# Reshaping a minibinder against gecko Protein S100

A histidine stands out from a helix of Protein S100 from Gekkota, just before the chain runs into a loop. That helix and loop form our target site, and the binder is a helical protein of 77 residues. All the structures here are predicted, and every verdict on binding is computed from them rather than measured.

Target sequence: MSETQLEKCCECIINVFHQYSIRVDHFDMLSKGELKKLIEQQLPNFLKNKKDQQTIDRIFEELDKNKDQQLSFDEFINFLTRVLIATHEHIHQKEEQGQGQGQGQGQGHGHSH

Starting binder: SAEAEMREIVELFYMLRELKRLIREYEASGEDPEVYRELVRLYRIVRREFDRRLVRFAMRNPDYAYIGRYMLAELAQ

Backbone model:
Amino acid sequence: MSETQLEKCCECIINVFHQYSIRVDHFDMLSKGELKKLIEQQLPNFLKNKKDQQTIDRIFEELDKNKDQQLSFDEFINFLTRVLIATHEHIHQKEEQGQGQGQGQGQGHGHSH
Amino acid sequence: SAEAEMREIVELFYMLRELKRLIREYEASGEDPEVYRELVRLYRIVRREFDRRLVRFAMRNPDYAYIGRYMLAELAQ
Repeated sequence: MSETQLEKCCECIINVFHQYSIRVDHFDMLSKGELKKLIEQQLPNFLKNKKDQQTIDRIFEELDKNKDQQLSFDEFINFLTRVLIATHEHIHQKEEQGQGQGQGQGQGHGHSH
Repeated sequence: SAEAEMREIVELFYMLRELKRLIREYEASGEDPEVYRELVRLYRIVRREFDRRLVRFAMRNPDYAYIGRYMLAELAQ
């Protein structure tokens, strides 16, 4: 049976993770440097103004729940989920930013990905 | 066939095991760092192909996906 489009997408996601997480002493984890390289090479436009080291550090620290300086596949998927949701919301929400100083709730604004 | 696909994956697994053994030998001796670097480069190339084939096999044959678990565990040592 031929693979479906969604199955191919799943393979691609897994293969991209492996492309950056493989080392001779590999534990199937991404280091901070490997995540940075993955973002720069595979998502060059999504974090265009946010690829500086401090932004990468913050993302990595947020995803690395057990604080071992490595991201598991599950943690990488959480990052990718945020990318997908943000992209989908951007297409559909159109300018509903409400970030004006008088926005009302006073919360951090809705682009907290 | 699933059997033929797995046979090819196992061949790559044995190549990776041998490459890892050689890498460990050159790492321990510290002799000839250029050969060490070439072995690591080759390991990464072969490992990427092994991973791609295993992922594809697991997507096509979910009931047999567990077979890769043992090969991956050994490569992680």

At the start, the binder's second helix makes most of the contacts. Its Tyr43, Arg44 and Arg47 meet Ile22 and Val24 in the target loop, and its Asp51 rests against that histidine, His18. Further along, binder Val55, Arg56 and Met59 gather around target Glu11.

## 1. p.Asp51Val

The binder is altered by p.Asp51Val, and its predicted grip on the target loosens. Valine lies against target His18, as the aspartate does. Binder Arg47 gains hydrogen bonding to target Ser21, but binder Lys20 loses its bond to the target's Val24 backbone, and binder Arg56 stops leaning on target Glu11. This mixed exchange does not clearly explain the result.

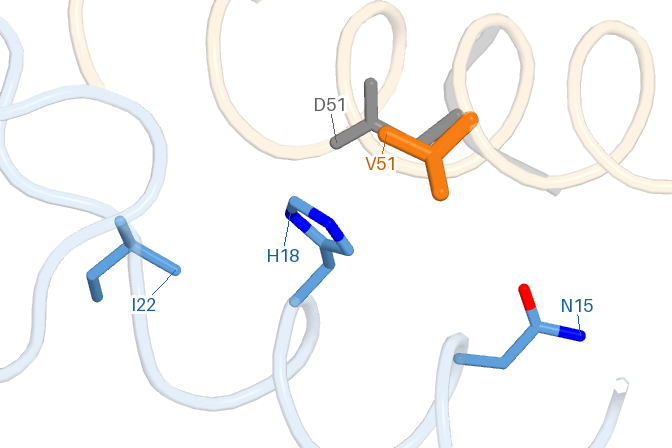
The p.Asp51Val swap, with the old side chain in gray, the new one in orange, and target Asn15, His18 and Ile22 in blue. Each close-up shows one of several predicted models, with close polar atoms joined by dashes; the discussion ignores those that don't recur across predictions.

## 2. p.Asp51Leu

In the prediction, the p.Asp51Leu mutant looks like a better binder than the starting design. Leucine also touches target His18, but the binder shifts its seat. Its Arg47 now hydrogen-bonds to the backbone of target His18 and Ser21, and its Arg44 settles against target Ile22, although the Lys20 bond is again lost.

Since valine also removes the charge, hydrophobicity alone is an unlikely explanation. Leucine's longer reach probably fits the histidine ring better. This swap is carried forward.

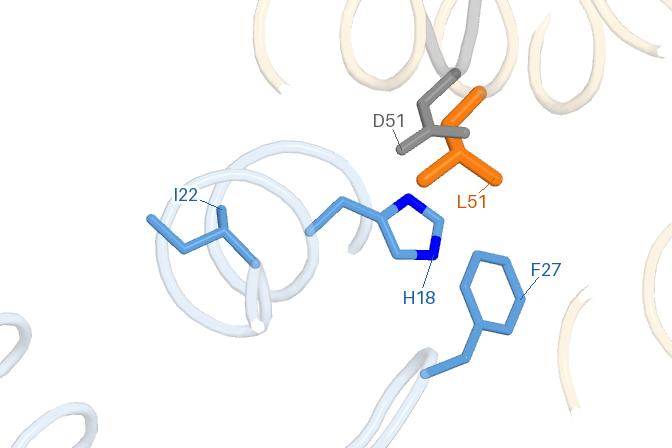
The p.Asp51Leu swap beside target His18, Ile22 and Phe27.

## 3. p.Glu27His

Applied to the best design so far, p.Glu27His is predicted to be roughly neutral for binding. Glu27, on the binder's first helix, sits near the similarly negative target Asp25, whereas histidine finds no lasting partner. The repulsion presumably costs little, and the glutamate stays.

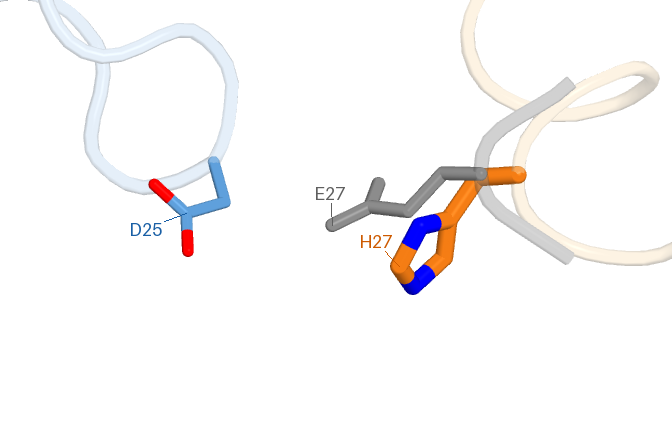
The p.Glu27His swap near target Asp25.

## 4. p.Tyr43Ile

As a result of p.Tyr43Ile, much of the predicted affinity is lost. The tyrosine lies against target Val24, but isoleucine makes no stable contact. Binder Lys20 and Ile23 also come away from that valine, which suggests that the ring helps seat the first helix against the loop.

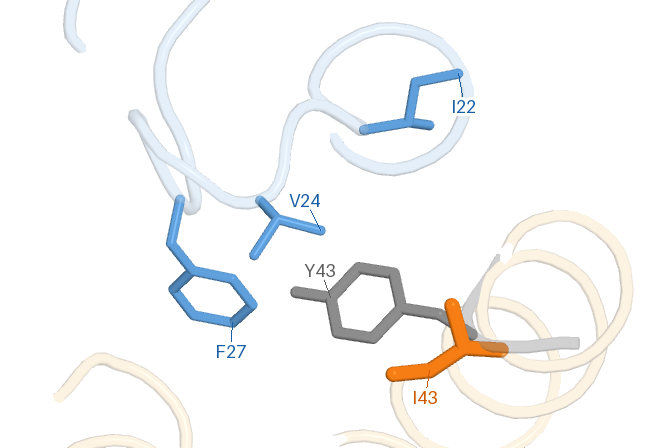
The p.Tyr43Ile swap with target Ile22, Val24 and Phe27.

## 5. p.Arg48Tyr

The p.Arg48Tyr swap is expected to strengthen the complex. In the best design so far, Arg48 on the second helix has no consistent partner. Tyrosine lies across Asn15, His18 and Gln19 of the target helix, while binder Ile23 loses touch with target Val24.

A broad ring with a polar tip plausibly suits this polar patch, and it has less flexibility to give up than arginine. Tyr48 joins Leu51 in the best design so far.

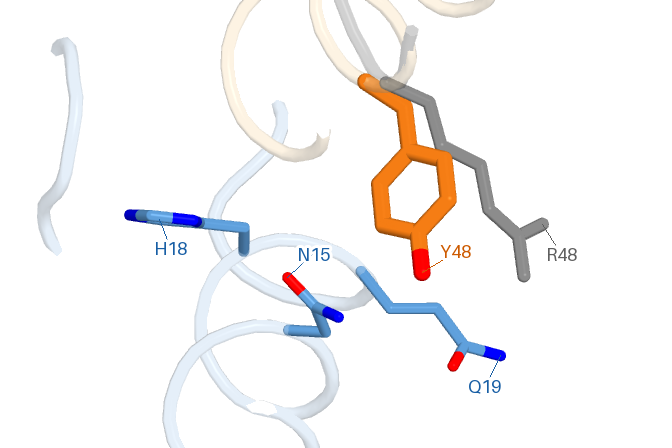
The p.Arg48Tyr swap with target Asn15, His18 and Gln19.

## 6. p.Tyr43Phe

The modelled p.Tyr43Phe mutant seems to bind less strongly than the best design so far. Phenylalanine keeps the contact with target Val24 and adds target Phe27, but binder Tyr48 slips off target Asn15. The missing hydroxyl has no evident hydrogen bond to the target, so it may act indirectly, through how the binder sits.

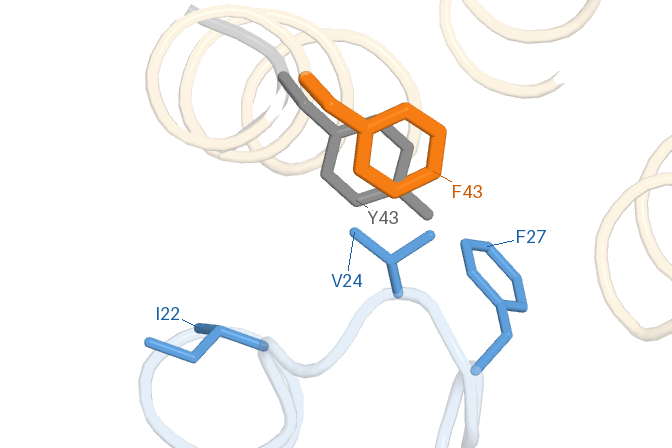
The p.Tyr43Phe swap beside target Ile22, Val24 and Phe27.

## 7. p.Val55Thr

Altering the binder by p.Val55Thr leaves its computed grip about as it was. Valine, on the second helix, touches target Glu11 and Ile14, and threonine keeps only Ile14. Their similar branched shapes may be why the added polarity is tolerated. Valine is retained.

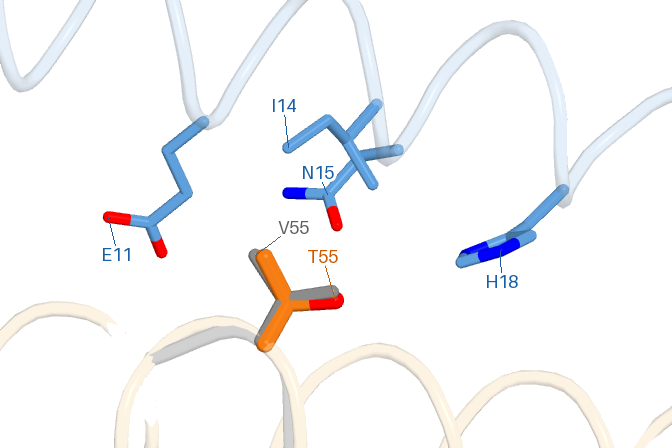
The p.Val55Thr swap with target Glu11, Ile14, Asn15 and His18.

## 8. p.Arg47Asn

As modelled, the p.Arg47Asn mutant looks like a far worse binder than the best design so far. Arg47 hydrogen-bonds to the backbone of target His18 and Ser21 and to the serine's side chain, while resting on target Ile22 and Phe27. Asparagine keeps only the Ile22 contact.

Elsewhere some packing is gained and some lost, including that of binder Leu75 on target Phe27. A short amide probably cannot span the acceptors that arginine's guanidinium group reaches.

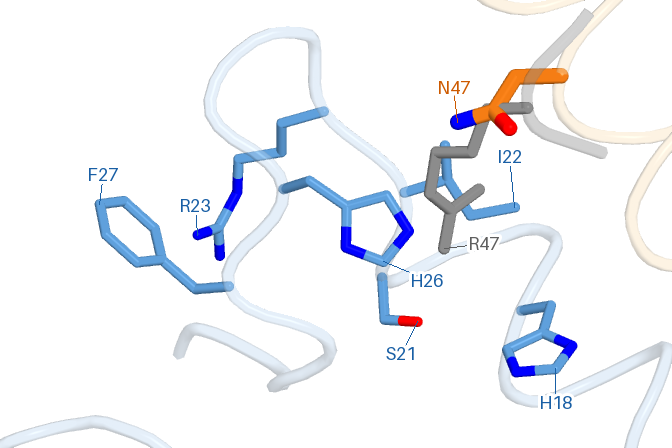
The p.Arg47Asn swap among target His18, Ser21, Ile22, Arg23, His26 and Phe27.

## 9. p.Tyr43Thr

Applied to the best design so far, p.Tyr43Thr strongly disfavors predicted binding. Threonine gives up the tyrosine's contact with target Val24 and finds no replacement. Binder Lys20 also leaves that valine, and binder Arg44 leaves target Ile22. Like isoleucine, this branched side chain appears too short to reach the loop.

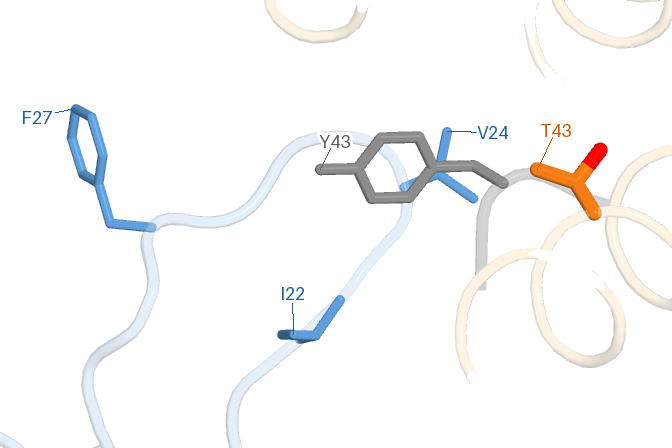
The p.Tyr43Thr swap with target Ile22, Val24 and Phe27.

## 10. p.Arg47Gln

With p.Arg47Gln, computed affinity falls sharply. Glutamine still touches target Ile22 and hydrogen-bonds to the backbone of target Arg23, but arginine's links to target His18, Ser21 and Phe27 are gone. Binder Lys20 and Arg44 lose their hold on the loop too. A longer amide is therefore no substitute either, suggesting that both arginine's reach and its array of donors matter.

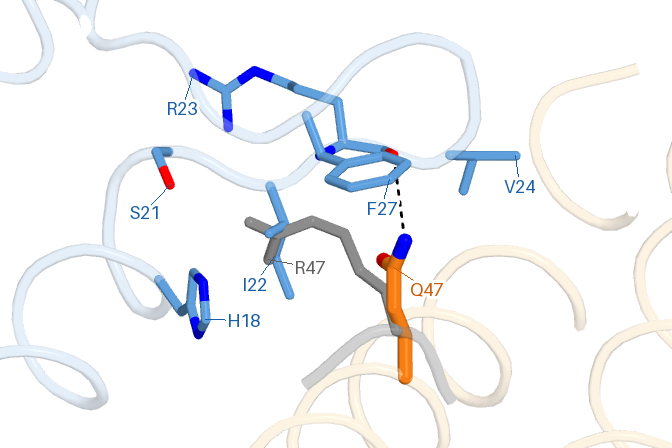
The p.Arg47Gln swap among target His18, Ser21, Ile22, Arg23, Val24 and Phe27.

## 11. p.Leu72Tyr

The p.Leu72Tyr swap is expected to leave the strength of the complex essentially unchanged. Leu72, on the binder's third helix, rests on target Phe27. Tyrosine does likewise and also reaches target Asp28. The extra contact brings no apparent benefit, and leucine stays.

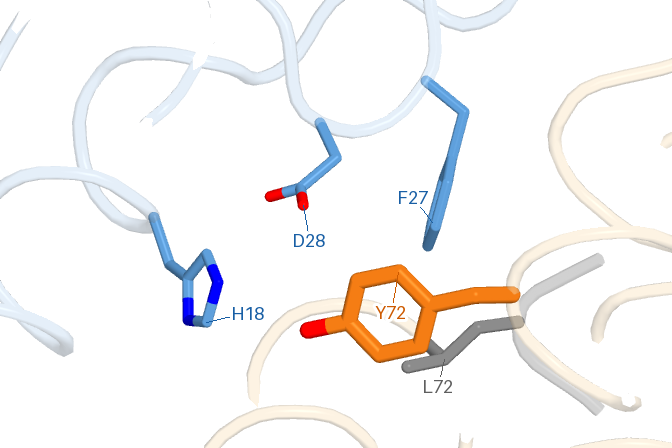
The p.Leu72Tyr swap near target His18, Phe27 and Asp28.

## 12. p.Leu51Asp

The p.Leu51Asp mutant seems, by prediction, to bind far less strongly than the best design so far. The restored aspartate still touches target His18, but binder Arg47 loses its bonds to the backbone of target His18 and Ser21. These are the very bonds that arrive with leucine, supporting the idea that position 51 works partly by positioning Arg47.

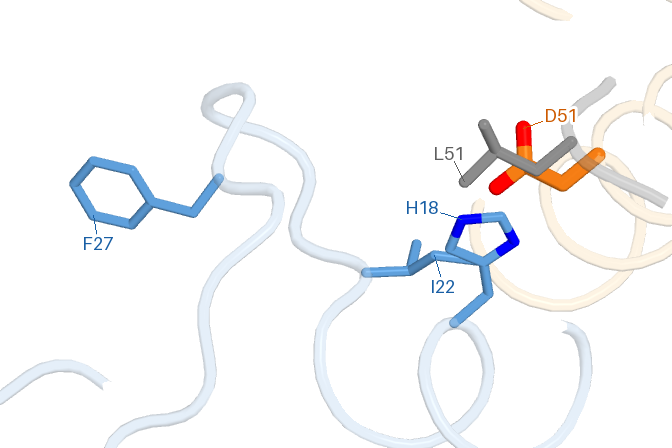
The p.Leu51Asp swap beside target His18, Ile22 and Phe27.

## 13. p.Tyr43Trp

The binder is altered by p.Tyr43Trp, and its predicted grip stays about the same. Tryptophan keeps target Val24 and extends to target Arg23 and Phe27, with no contacts lost elsewhere. Like tyrosine, it is a large aromatic with a polar group, which may be what sets both apart from phenylalanine. Tyrosine remains in place.

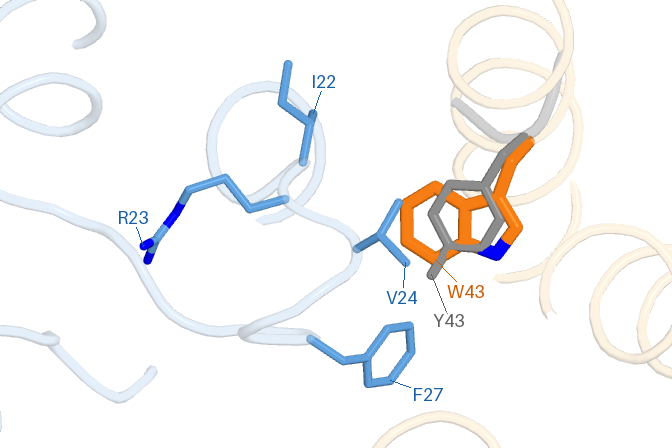
The p.Tyr43Trp swap with target Ile22, Arg23, Val24 and Phe27.

## 14. p.Tyr43Arg

In the prediction, the p.Tyr43Arg mutant looks like a much poorer binder than the best design so far. Arginine only grazes target Val24, where tyrosine sits against it. Binder Lys20 loses that valine, and binder Arg47 trades its backbone bond at target His18 for one at target Arg23. Length without an aromatic face is apparently not enough.

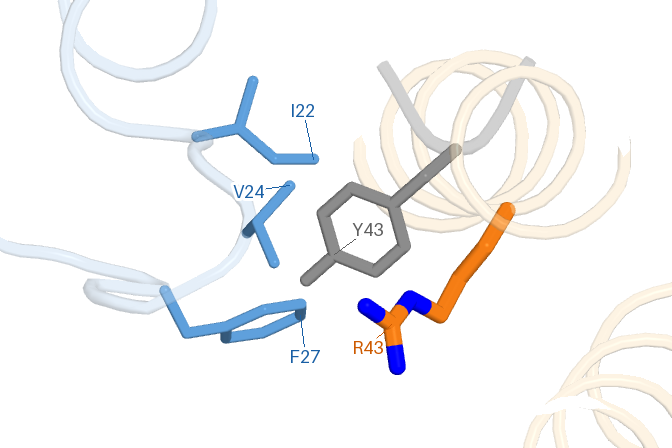
The p.Tyr43Arg swap beside target Ile22, Val24 and Phe27.

## 15. p.Arg44Glu

Applied to the best design so far, p.Arg44Glu is predicted to disfavor binding. Either side chain reaches from the second helix to target Ile22, so the contacts do not explain the loss. Reversing the charge may be unwelcome at a site bearing several acidic residues.

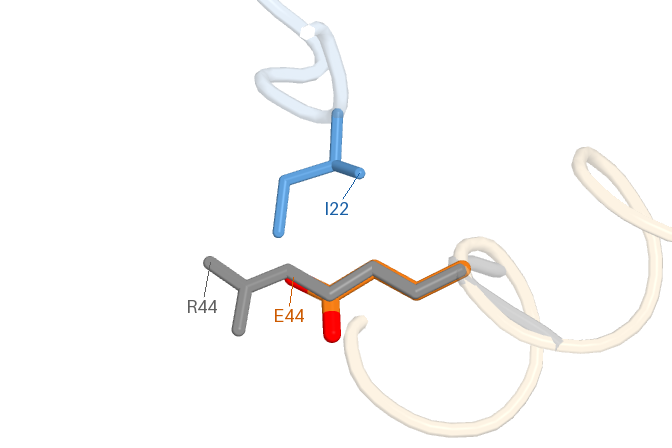
The p.Arg44Glu swap next to target Ile22.

## 16. p.Arg44Leu

As a result of p.Arg44Leu, a great deal of modelled affinity is lost. Leucine preserves arginine's contact with target Ile22, but binder Arg47 comes off that isoleucine and binder Tyr48 comes off target His18. Although leucine looks a natural partner for isoleucine, its shorter, branched shape may unsettle its neighbours. Arg44 is kept.

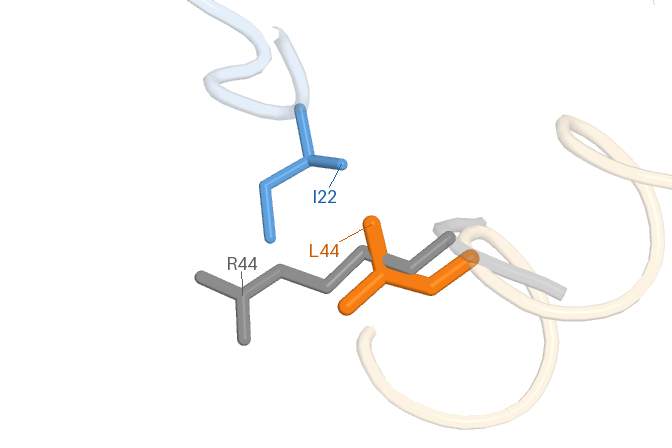
The p.Arg44Leu swap next to target Ile22.

## The final design and what the target wants

The best design overall is mutant 5, which carries p.Arg48Tyr + p.Asp51Leu and is predicted to bind far better than the start. Its interface is modelled with confidence.

Final binder: SAEAEMREIVELFYMLRELKRLIREYEASGEDPEVYRELVRLYRIVRYEFLRRLVRFAMRNPDYAYIGRYMLAELAQ

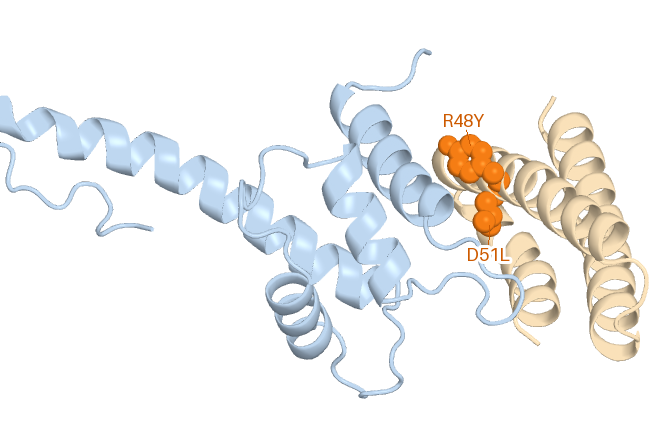
The whole final complex, with the target in pale blue, the binder in pale orange, and the side chains that differ from the start as orange spheres.

The predictions favor a binder whose second helix bridges target His18 and the loop that follows. At the centre they favor arginine at binder position 47, hydrogen-bonded to the target backbone. Around it they favor leucine at 51 against target His18, tyrosine at 48 across the polar face of the target helix, and arginine at 44 beside target Ile22. Position 43 does best with tyrosine or tryptophan over target Val24.

The edges look more forgiving, since histidine at binder position 27, threonine at 55 and tyrosine at 72 each change little. The choices to avoid, by these predictions, are amides at 47, aspartate or valine at 51, and glutamate or especially leucine at 44. At 43, phenylalanine is a step down, and the non-aromatic side chains tried cost far more.